# Substitutions in a minibinder against ribonuclease P protein

The target is the ribonuclease P protein component from Verrucomicrobiota.

Target sequence: MAAQTPERLRFGRDTRLKQGRDFARVRQQGQRLVIGCLIANWRPLAAECGSRLGVVTSRKVGSAVARNRARRLLREAFRLHQHELAQPLELVLVARPSIAGKGFADVEQDFLTTLRKAKLLK

Starting binder sequence: DELEDLEKLGFIVMLAVDLGDKEALAYYKELREFIKTSDVPEEEKEKMKEQVRKFLKENGVKFPDFDQ

The two are predicted to dock like this:
């Protein structure tokens, strides 16, 4: 009966980068910065597109629990601030090992610093 | 899914090499292990191996081959 989850009620169901050609495109055509606990690699999209996010972790972050937490923190930072982007992006965020020692406020600050330095904010 | 995970691991290896990240070898070893243990179709595994091999060669990086 109910065919939806809360996330699907927000519209724009294809908000994640999943395919190899998407990752290759962002790496090859985009820009990158390292700030604190994350690496950002992004390319701008046309104004009519929606932003898309890929989140990448590795075992260097820690256990499966630690990696899941890192992904949640990065996705939440993006979710809270994506409306502040000057334009839609294909964005990949890679969790660096230091993310394991950070709480959300610190991760959020590193993310916002990245956006500011990359001149991606409105 | 495991194909998405393969693509993400390939991405981080190549990104780490581009950045000169000293952890690049560790990321590469993780990718090798994932290729050995995952159920990703062999065609997709071979595509990823060749992409990474070409990239490493172009960047002058010598890691043990995937099949060693």
């Amino acid at each position: 009966m109910a065919a939806q989850t809360p996330e699907r009620l927000r519209f724009g169901r294809d908000t994640r980068l999943k395919q190899g050609r998407d990752f290759a495109r962002v790496r090859q055509q985009g820009q990158r910065l390292v700030i604190g606990c994350l690496i950002a690699n992004w390319r701008p999209l046309a104004a009519e597109c929606g932003s898309r996010l890929g989140v990448v972790t590795s075992r260097k972050v820690g256990s499966a629990v630690a990696r899941n937490r890192a992904r949640r923190l990065l996705r939440e930072a993006f979710r809270l601030h994506q409306h502040e982007l000057a334009q839609p992006l294909e964005l990949v965020l890679v969790a660096r090992p230091s993310i394991a020692g950070k709480g959300f406020a610190d991760v959020e600050q590193d993310f916002l610093t990245t956006l500011r330095k990359a001149k991606l904010l409105k | 899914d495991e194909l998405e995970d393969l693509e993400k691991l390939g991405f981080i290896v190549m990104l780490a090499v581009d950045l000169g990240d000293k952890e690049a070898l560790a990321y590469y070893k993780e990718l090798r292990e994932f290729i050995k243990t995952s159920d990703v179709p062999e065609e997709e595994k071979e595509k990823m191996k060749e992409q990474v091999r070409k990239f490493l060669k172009e960047n002058g990086v010598k890691f043990p081959d995937f099949d060693q």

All structures and binding effects described here are computed predictions, not measurements.

1. Gln51, in the binder's third helix, only grazes target Arg27. What does Q51H do? By the model, binding is about as likely as before. His51 makes no lasting contact, which suggests a peripheral position, although binder Tyr27 gains a contact with target Lys60. The starting sequence remains the working design.

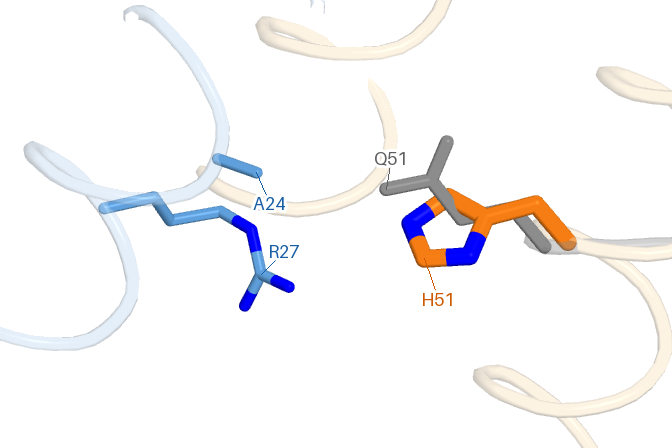
Q51H is shown with the old side chain in gray, the new one in orange, and target Ala24 and Arg27 in blue. Dashes in these pictures mark polar contacts in a single prediction; the text counts only contacts that most of the models share.

2. Met14, in the binder's first helix, lies against target Arg27. How does M14W fare? The substitution is expected to hurt and is not kept. Trp14 still meets Arg27 but gains no other partner. A flexible methionine may fit along the arginine more comfortably than a broad, rigid ring.

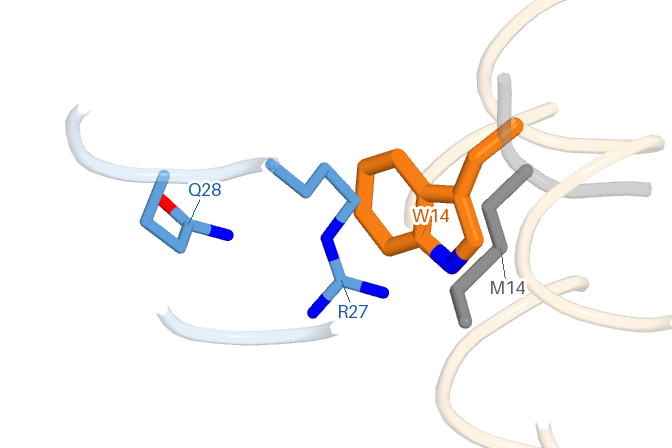
M14W is shown with target Arg27 and Gln28.

3. Binder Phe11, in the first helix, nestles among target Phe23, Arg27, Asn41, Val56 and Val92. Binder Glu30, in the second, touches target Ser58 and Arg59 and hydrogen-bonds to the latter's backbone. What follows from F11M with E30Q? This variant is far less likely to bind, by the model, and is dropped. It has no reliably predicted placement on the target. Losing the well-surrounded ring is a plausible cause, but the two substitutions cannot be judged separately.

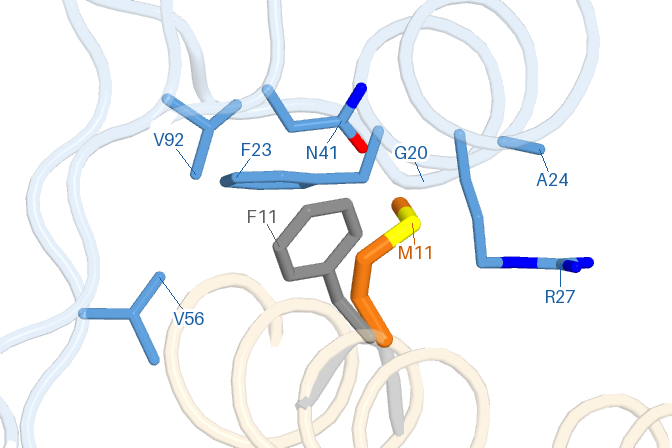
F11M is overlaid on the earlier design's pose, among target residues including Phe23, Arg27, Asn41, Val56 and Val92.

4. Binder Glu4, early in the first helix, touches target Lys18, while binder Phe11 fills the patch around target Phe23. What is the effect of E4D with F11A? The pair is expected to hurt and is set aside. Asp4 meets target Gln19 and hydrogen-bonds to the backbone of target Gly20, Ala11 only brushes target Arg27, and binder Glu23 loses its salt bridge to target Lys60. Alanine probably leaves the patch underfilled, though its share of the loss is unknown.

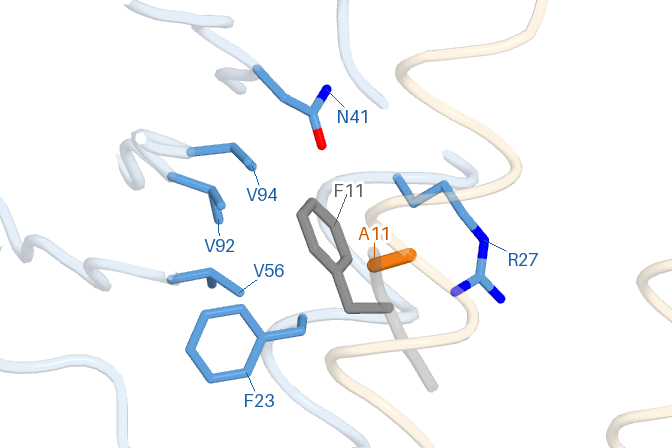
F11A is shown with target Phe23, Arg27, Asn41, Val56, Val92 and Val94.

5. Binder Met14 offers target Arg27 a nonpolar surface. What happens with M14D? The model makes binding much less likely and settles on no dependable complex, so methionine stays. Although aspartate could in principle pair with arginine, it may be too short and polar to replace the packing that methionine supplies.

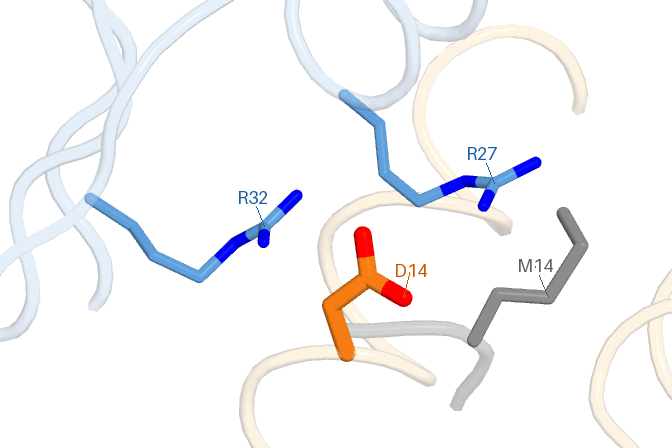
M14D is overlaid on the earlier design's pose, beside target Arg27 and Arg32.

6. Glu23, in the binder's second helix, forms a salt bridge with Lys60 in a target loop. How does E23Q compare? It is expected to make little difference and is not adopted. Gln23 rests against Lys60 without the charge pairing, and binder Tyr27 now touches that lysine too. The salt bridge therefore seems dispensable.

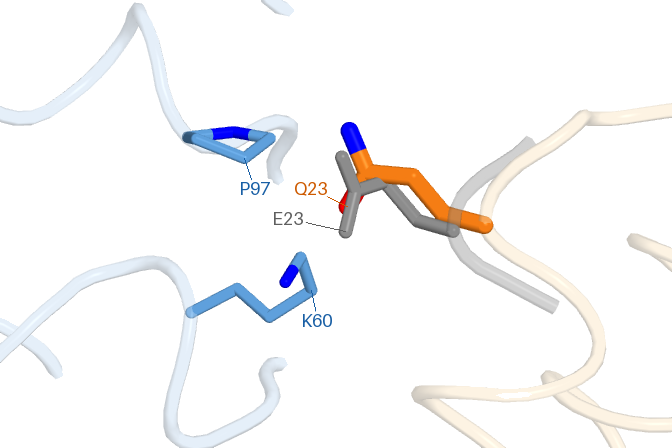
E23Q is shown with target Lys60 and Pro97.

7. Binder Leu19, late in the first helix, contacts Arg32, Val34 and Ile39 on the target's strands, and binder Glu23 pairs with target Lys60. What do L19V and E23Y do together? They are expected to help, and this variant becomes the working design. The smaller Val19 keeps the same partners, Tyr23 lies against target Pro97, and binder Tyr27 picks up target Lys60. Aromatic rings often stack well on proline, which could explain the gain, but neither substitution is tested alone.

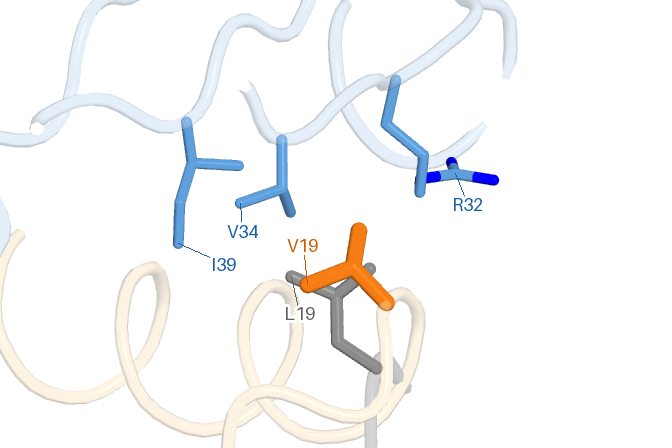
L19V is shown with target Arg32, Val34 and Ile39.

8. Lys8, in the binder's first helix, runs alongside target Phe23 and Val56. What does K8Y change? Binding becomes less likely, by the model, and lysine is retained. Tyr8 touches the same residues, so the contacts alone do not explain the decline.

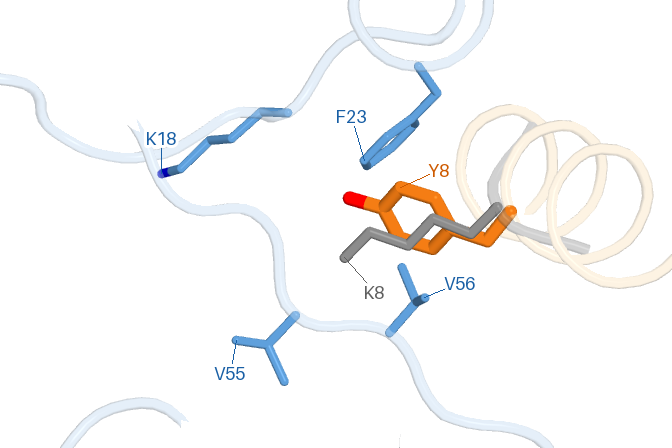
K8Y is shown with target Lys18, Phe23, Val55 and Val56.

9. Asp21, in the loop between the binder's first two helices, makes a salt bridge with target Arg96. How does D21H turn out? It is expected to hurt greatly and is discarded. No trustworthy bound arrangement emerges. Histidine lacks the negative charge that complements Arg96, and it may also disturb the shape of the short loop.

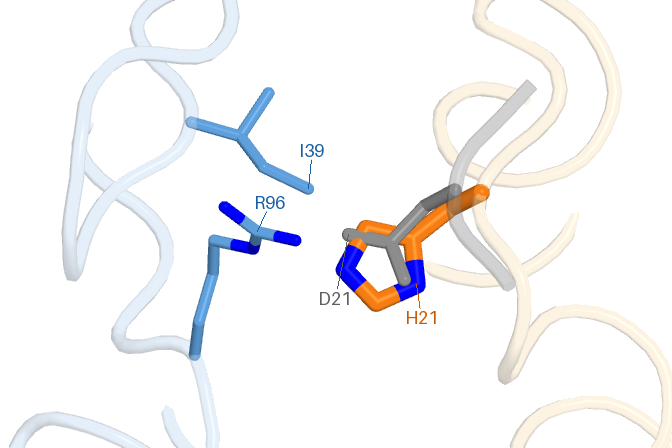
D21H is shown with target Ile39 and Arg96.

10. With binder Lys8 still against target Phe23 and Val56, what comes of K8F? The model rates this variant less likely to bind, so the working design stands. Phe8 keeps Phe23 but loses Val56. Binder Glu7 loses its packing and backbone hydrogen bond with target Gly20, and binder Phe11 parts from target Asn41, although binder Glu30 gains a hydrogen bond to target Ser58. A rigid ring here may fit poorly enough to nudge the first helix.

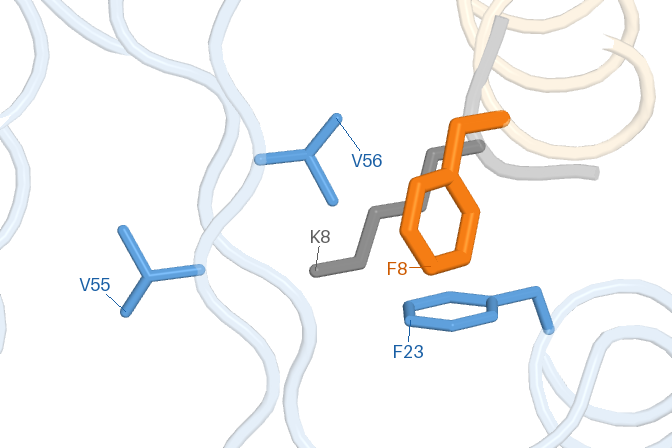
K8F is shown with target Phe23, Val55 and Val56.

11. Ile12, in the binder's first helix, sits on target Val56. What is the result of I12Y? The substitution is expected to hurt badly, and isoleucine stays. Tyr12 reaches target Val56, Thr57, Ser58 and Val94 and hydrogen-bonds to the backbone of target Ala95. These added contacts do not account for the outcome. Perhaps the ring crowds a space suited to a compact side chain.

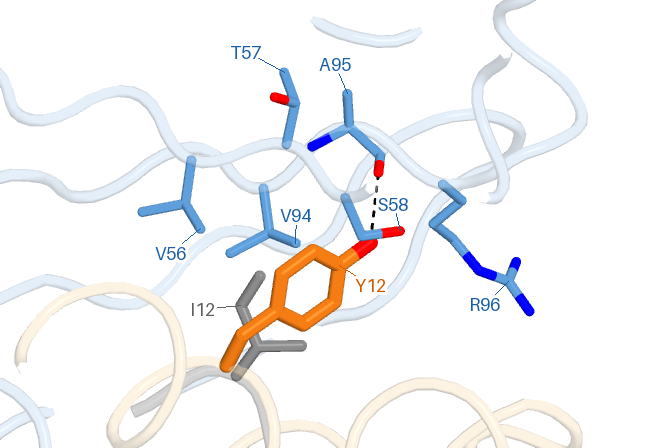
I12Y is shown with target Val56, Thr57, Ser58, Val94, Ala95 and Arg96.

12. Asp18, in the binder's first helix, forms salt bridges with target Arg27 and Arg32 and also packs against the latter. How does D18E fare? By the model, the variant is more likely to bind, and it becomes the working design. Glu18 keeps both bridges and now packs against Arg27 as well. Its extra methylene probably lets the same charge reach both arginines more comfortably.

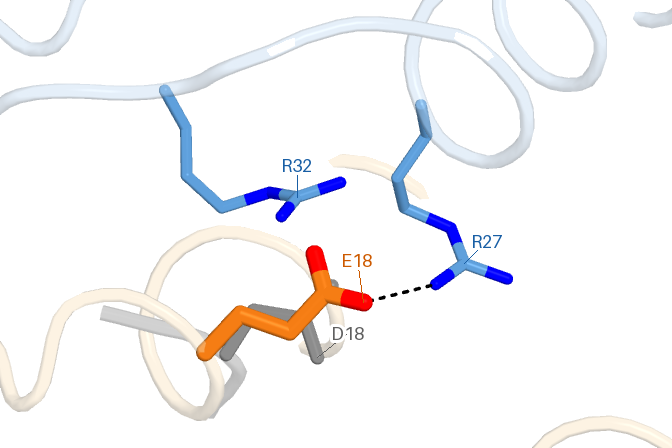
D18E is shown with target Arg27 and Arg32.

13. Binder Lys8 touches target Phe23 and Val56, and binder Ala26, in the second helix, touches target Lys60. What happens when K8Y is combined with A26Q? The combination is expected to hurt, and neither substitution is kept. Tyr8 holds the same partners, but Gln26 scarcely reaches Lys60. Binder Tyr27 and Phe55 lose target Lys60 and Arg27, respectively, while binder Val19 gains target Leu33. Since K8Y alone is already predicted to be unfavorable, A26Q cannot be assigned the blame.

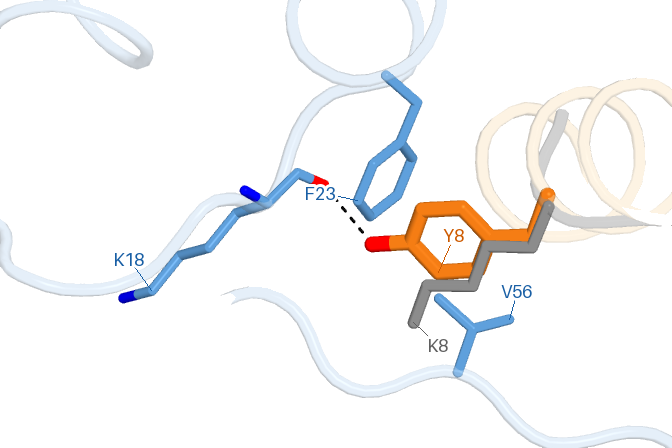
K8Y is shown with target Lys18, Phe23 and Val56.

14. In the working design, Phe11 is surrounded by target Phe23, Arg27, Asn41 and Val92. What does F11D do? Binding is far less likely, by the model, and the variant is rejected. Its position on the target is left uncertain. Aspartate presumably both forfeits the ring's packing and brings a charge into a largely nonpolar patch, a cost that nearby Arg27 does not appear to offset.

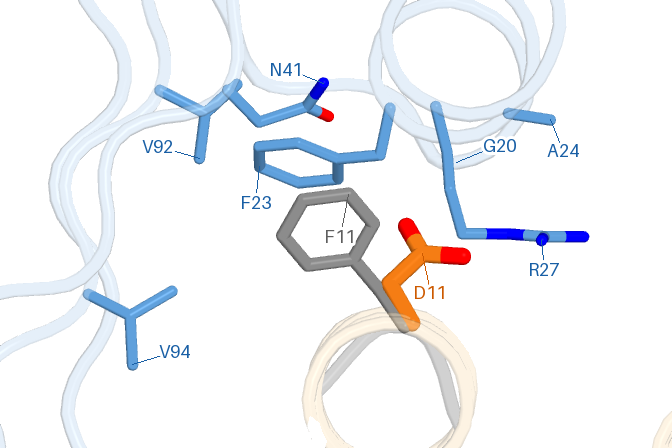
F11D is overlaid on the earlier design's pose, among target residues including Phe23, Arg27, Asn41 and Val92.

15. Binder Lys8 lays its long side chain against target Phe23 and Val56. How does K8L compare? It is expected neither to help nor to hurt appreciably, so lysine remains. Leu8 keeps both partners. Elsewhere, the binder gains contacts with target Leu33 and Arg96 and a hydrogen bond to target Ser58, while giving up some interactions with target Gly20, Arg27 and Asn41. Position 8 seems to need no charge, and to suit an aliphatic chain better than a ring.

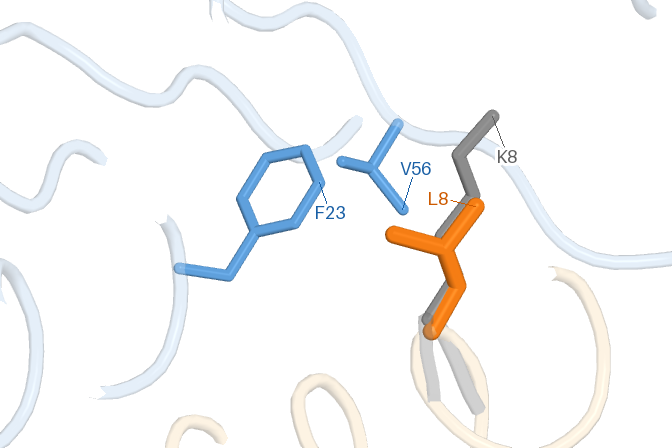
K8L is shown with target Phe23 and Val56.

16. Leu15, in the binder's first helix, covers target Arg32, Ile39 and Asn41. What follows from L15D? This substitution is expected to hurt severely and is not carried forward. Asp15 forms salt bridges with target Arg27 and Arg32 and a hydrogen bond with Asn41. However, binder Val19 and Asp21 both lose target Ile39, and binder Glu18 no longer packs against Arg27. The new polar interactions probably cannot repay the loss of nonpolar packing around Ile39.

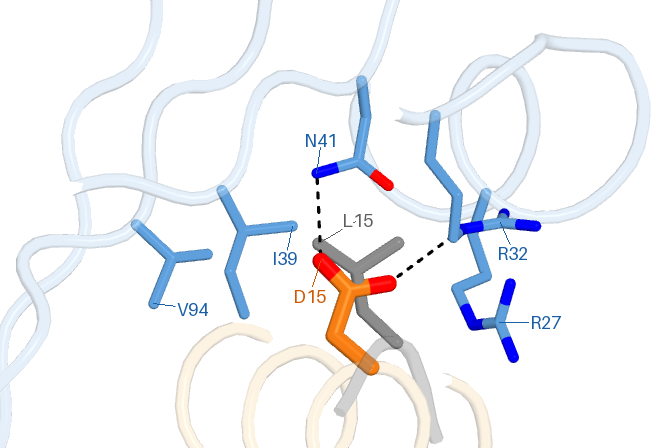
L15D is shown with target Arg27, Arg32, Ile39, Asn41 and Val94.

17. Phe55, in the binder's third helix, leans on target Arg27. What is the effect of F55Y? The model finds the variant much less likely to bind, so phenylalanine stays. Tyr55 still touches Arg27, but binder Glu18 loses both its packing and its salt bridge with that arginine. The added hydroxyl may displace Arg27 or unsettle the packing of the binder's own helices.

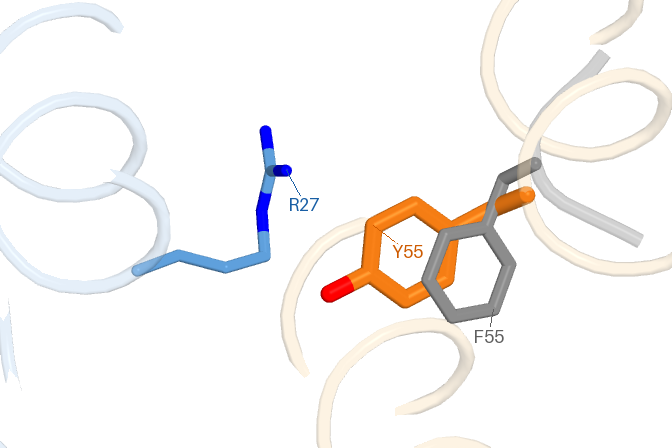
F55Y is shown with target Arg27.

18. Binder Leu9, in the first helix, has only a glancing contact with target Ser58, while binder Phe55 rests on target Arg27. What do L9G and F55R bring about? Together they are expected to hurt a great deal, and both are dropped. Gly9 has no stable target contact, Arg55 puts a positive charge close to Arg27, and binder Tyr27 loses target Lys60. Charge repulsion and glycine's tendency to loosen a helix could each contribute.

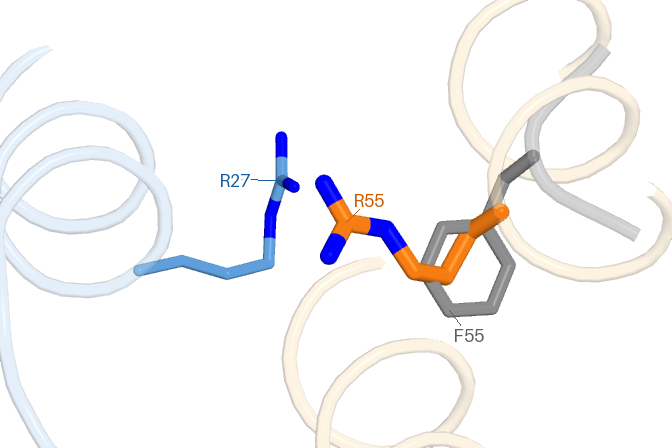
F55R is shown with target Arg27.

19. The ring of binder Phe11 contacts target Phe23, Arg27, Asn41 and Val92. How does F11Y turn out? It is expected to help and joins the working design. Tyr11 preserves all those contacts and adds a hydrogen bond to Asn41. The likely advantage is that the ring still fills the patch while its hydroxyl finds a polar partner.

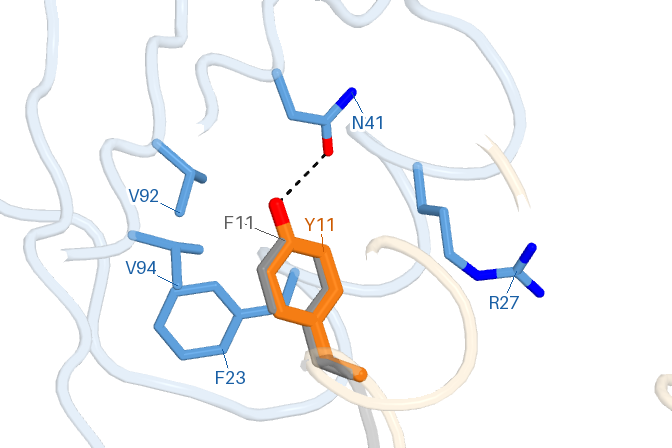
F11Y is shown with target Phe23, Arg27, Asn41, Val92 and Val94.

The best design overall is variant 19, which carries F11Y, D18E, L19V and E23Y. By the model, it is far more likely to bind than the starting design, and its interface is predicted with confidence.

Final binder sequence: DELEDLEKLGYIVMLAVEVGDKYALAYYKELREFIKTSDVPEEEKEKMKEQVRKFLKENGVKFPDFDQ

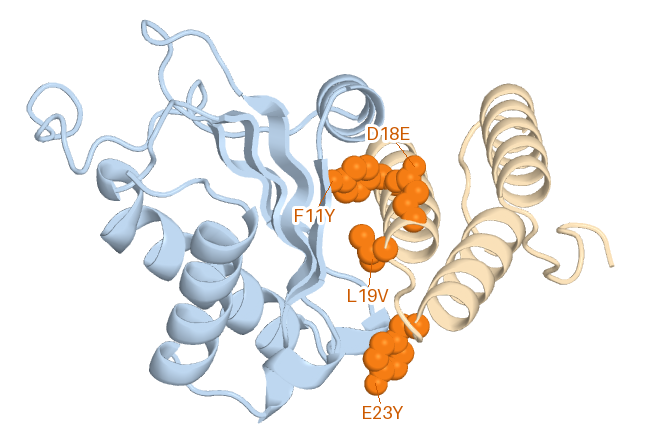
The whole final complex is shown with the target in pale blue, the binder in pale orange, and the side chains that differ from the start as orange spheres.

The predictions favor a binder whose first helix carries most of the interface. Position 11 is best served by an aromatic ring against target Phe23 and Val92, preferably a tyrosine that hydrogen-bonds to target Asn41. Around it, the favored binder residues are nonpolar and moderate in size: Ile12 on target Val56 and Val94, Met14 on target Arg27, and Leu15 and Val19 around target Ile39. Position 8 accepts lysine or leucine.

Beside this patch, the predictions favor acidic groups facing arginines, with binder Glu18 bridging target Arg27 and Arg32 and binder Asp21 pairing with target Arg96. In the binder's second helix, Ala26, Tyr27 and Glu30 line the target loop from Ser58 to Lys60. Binder Tyr23 meets target Pro97, though its predicted benefit is seen only together with Val19.

The predictions argue against aspartate at binder positions 11, 14 and 15, bulky rings at 8, 12 and 14, histidine at 21, and tyrosine or possibly arginine in place of Phe55. Added contacts alone are a poor guide: on this target, a new polar interaction looks most useful when the existing packing stays intact.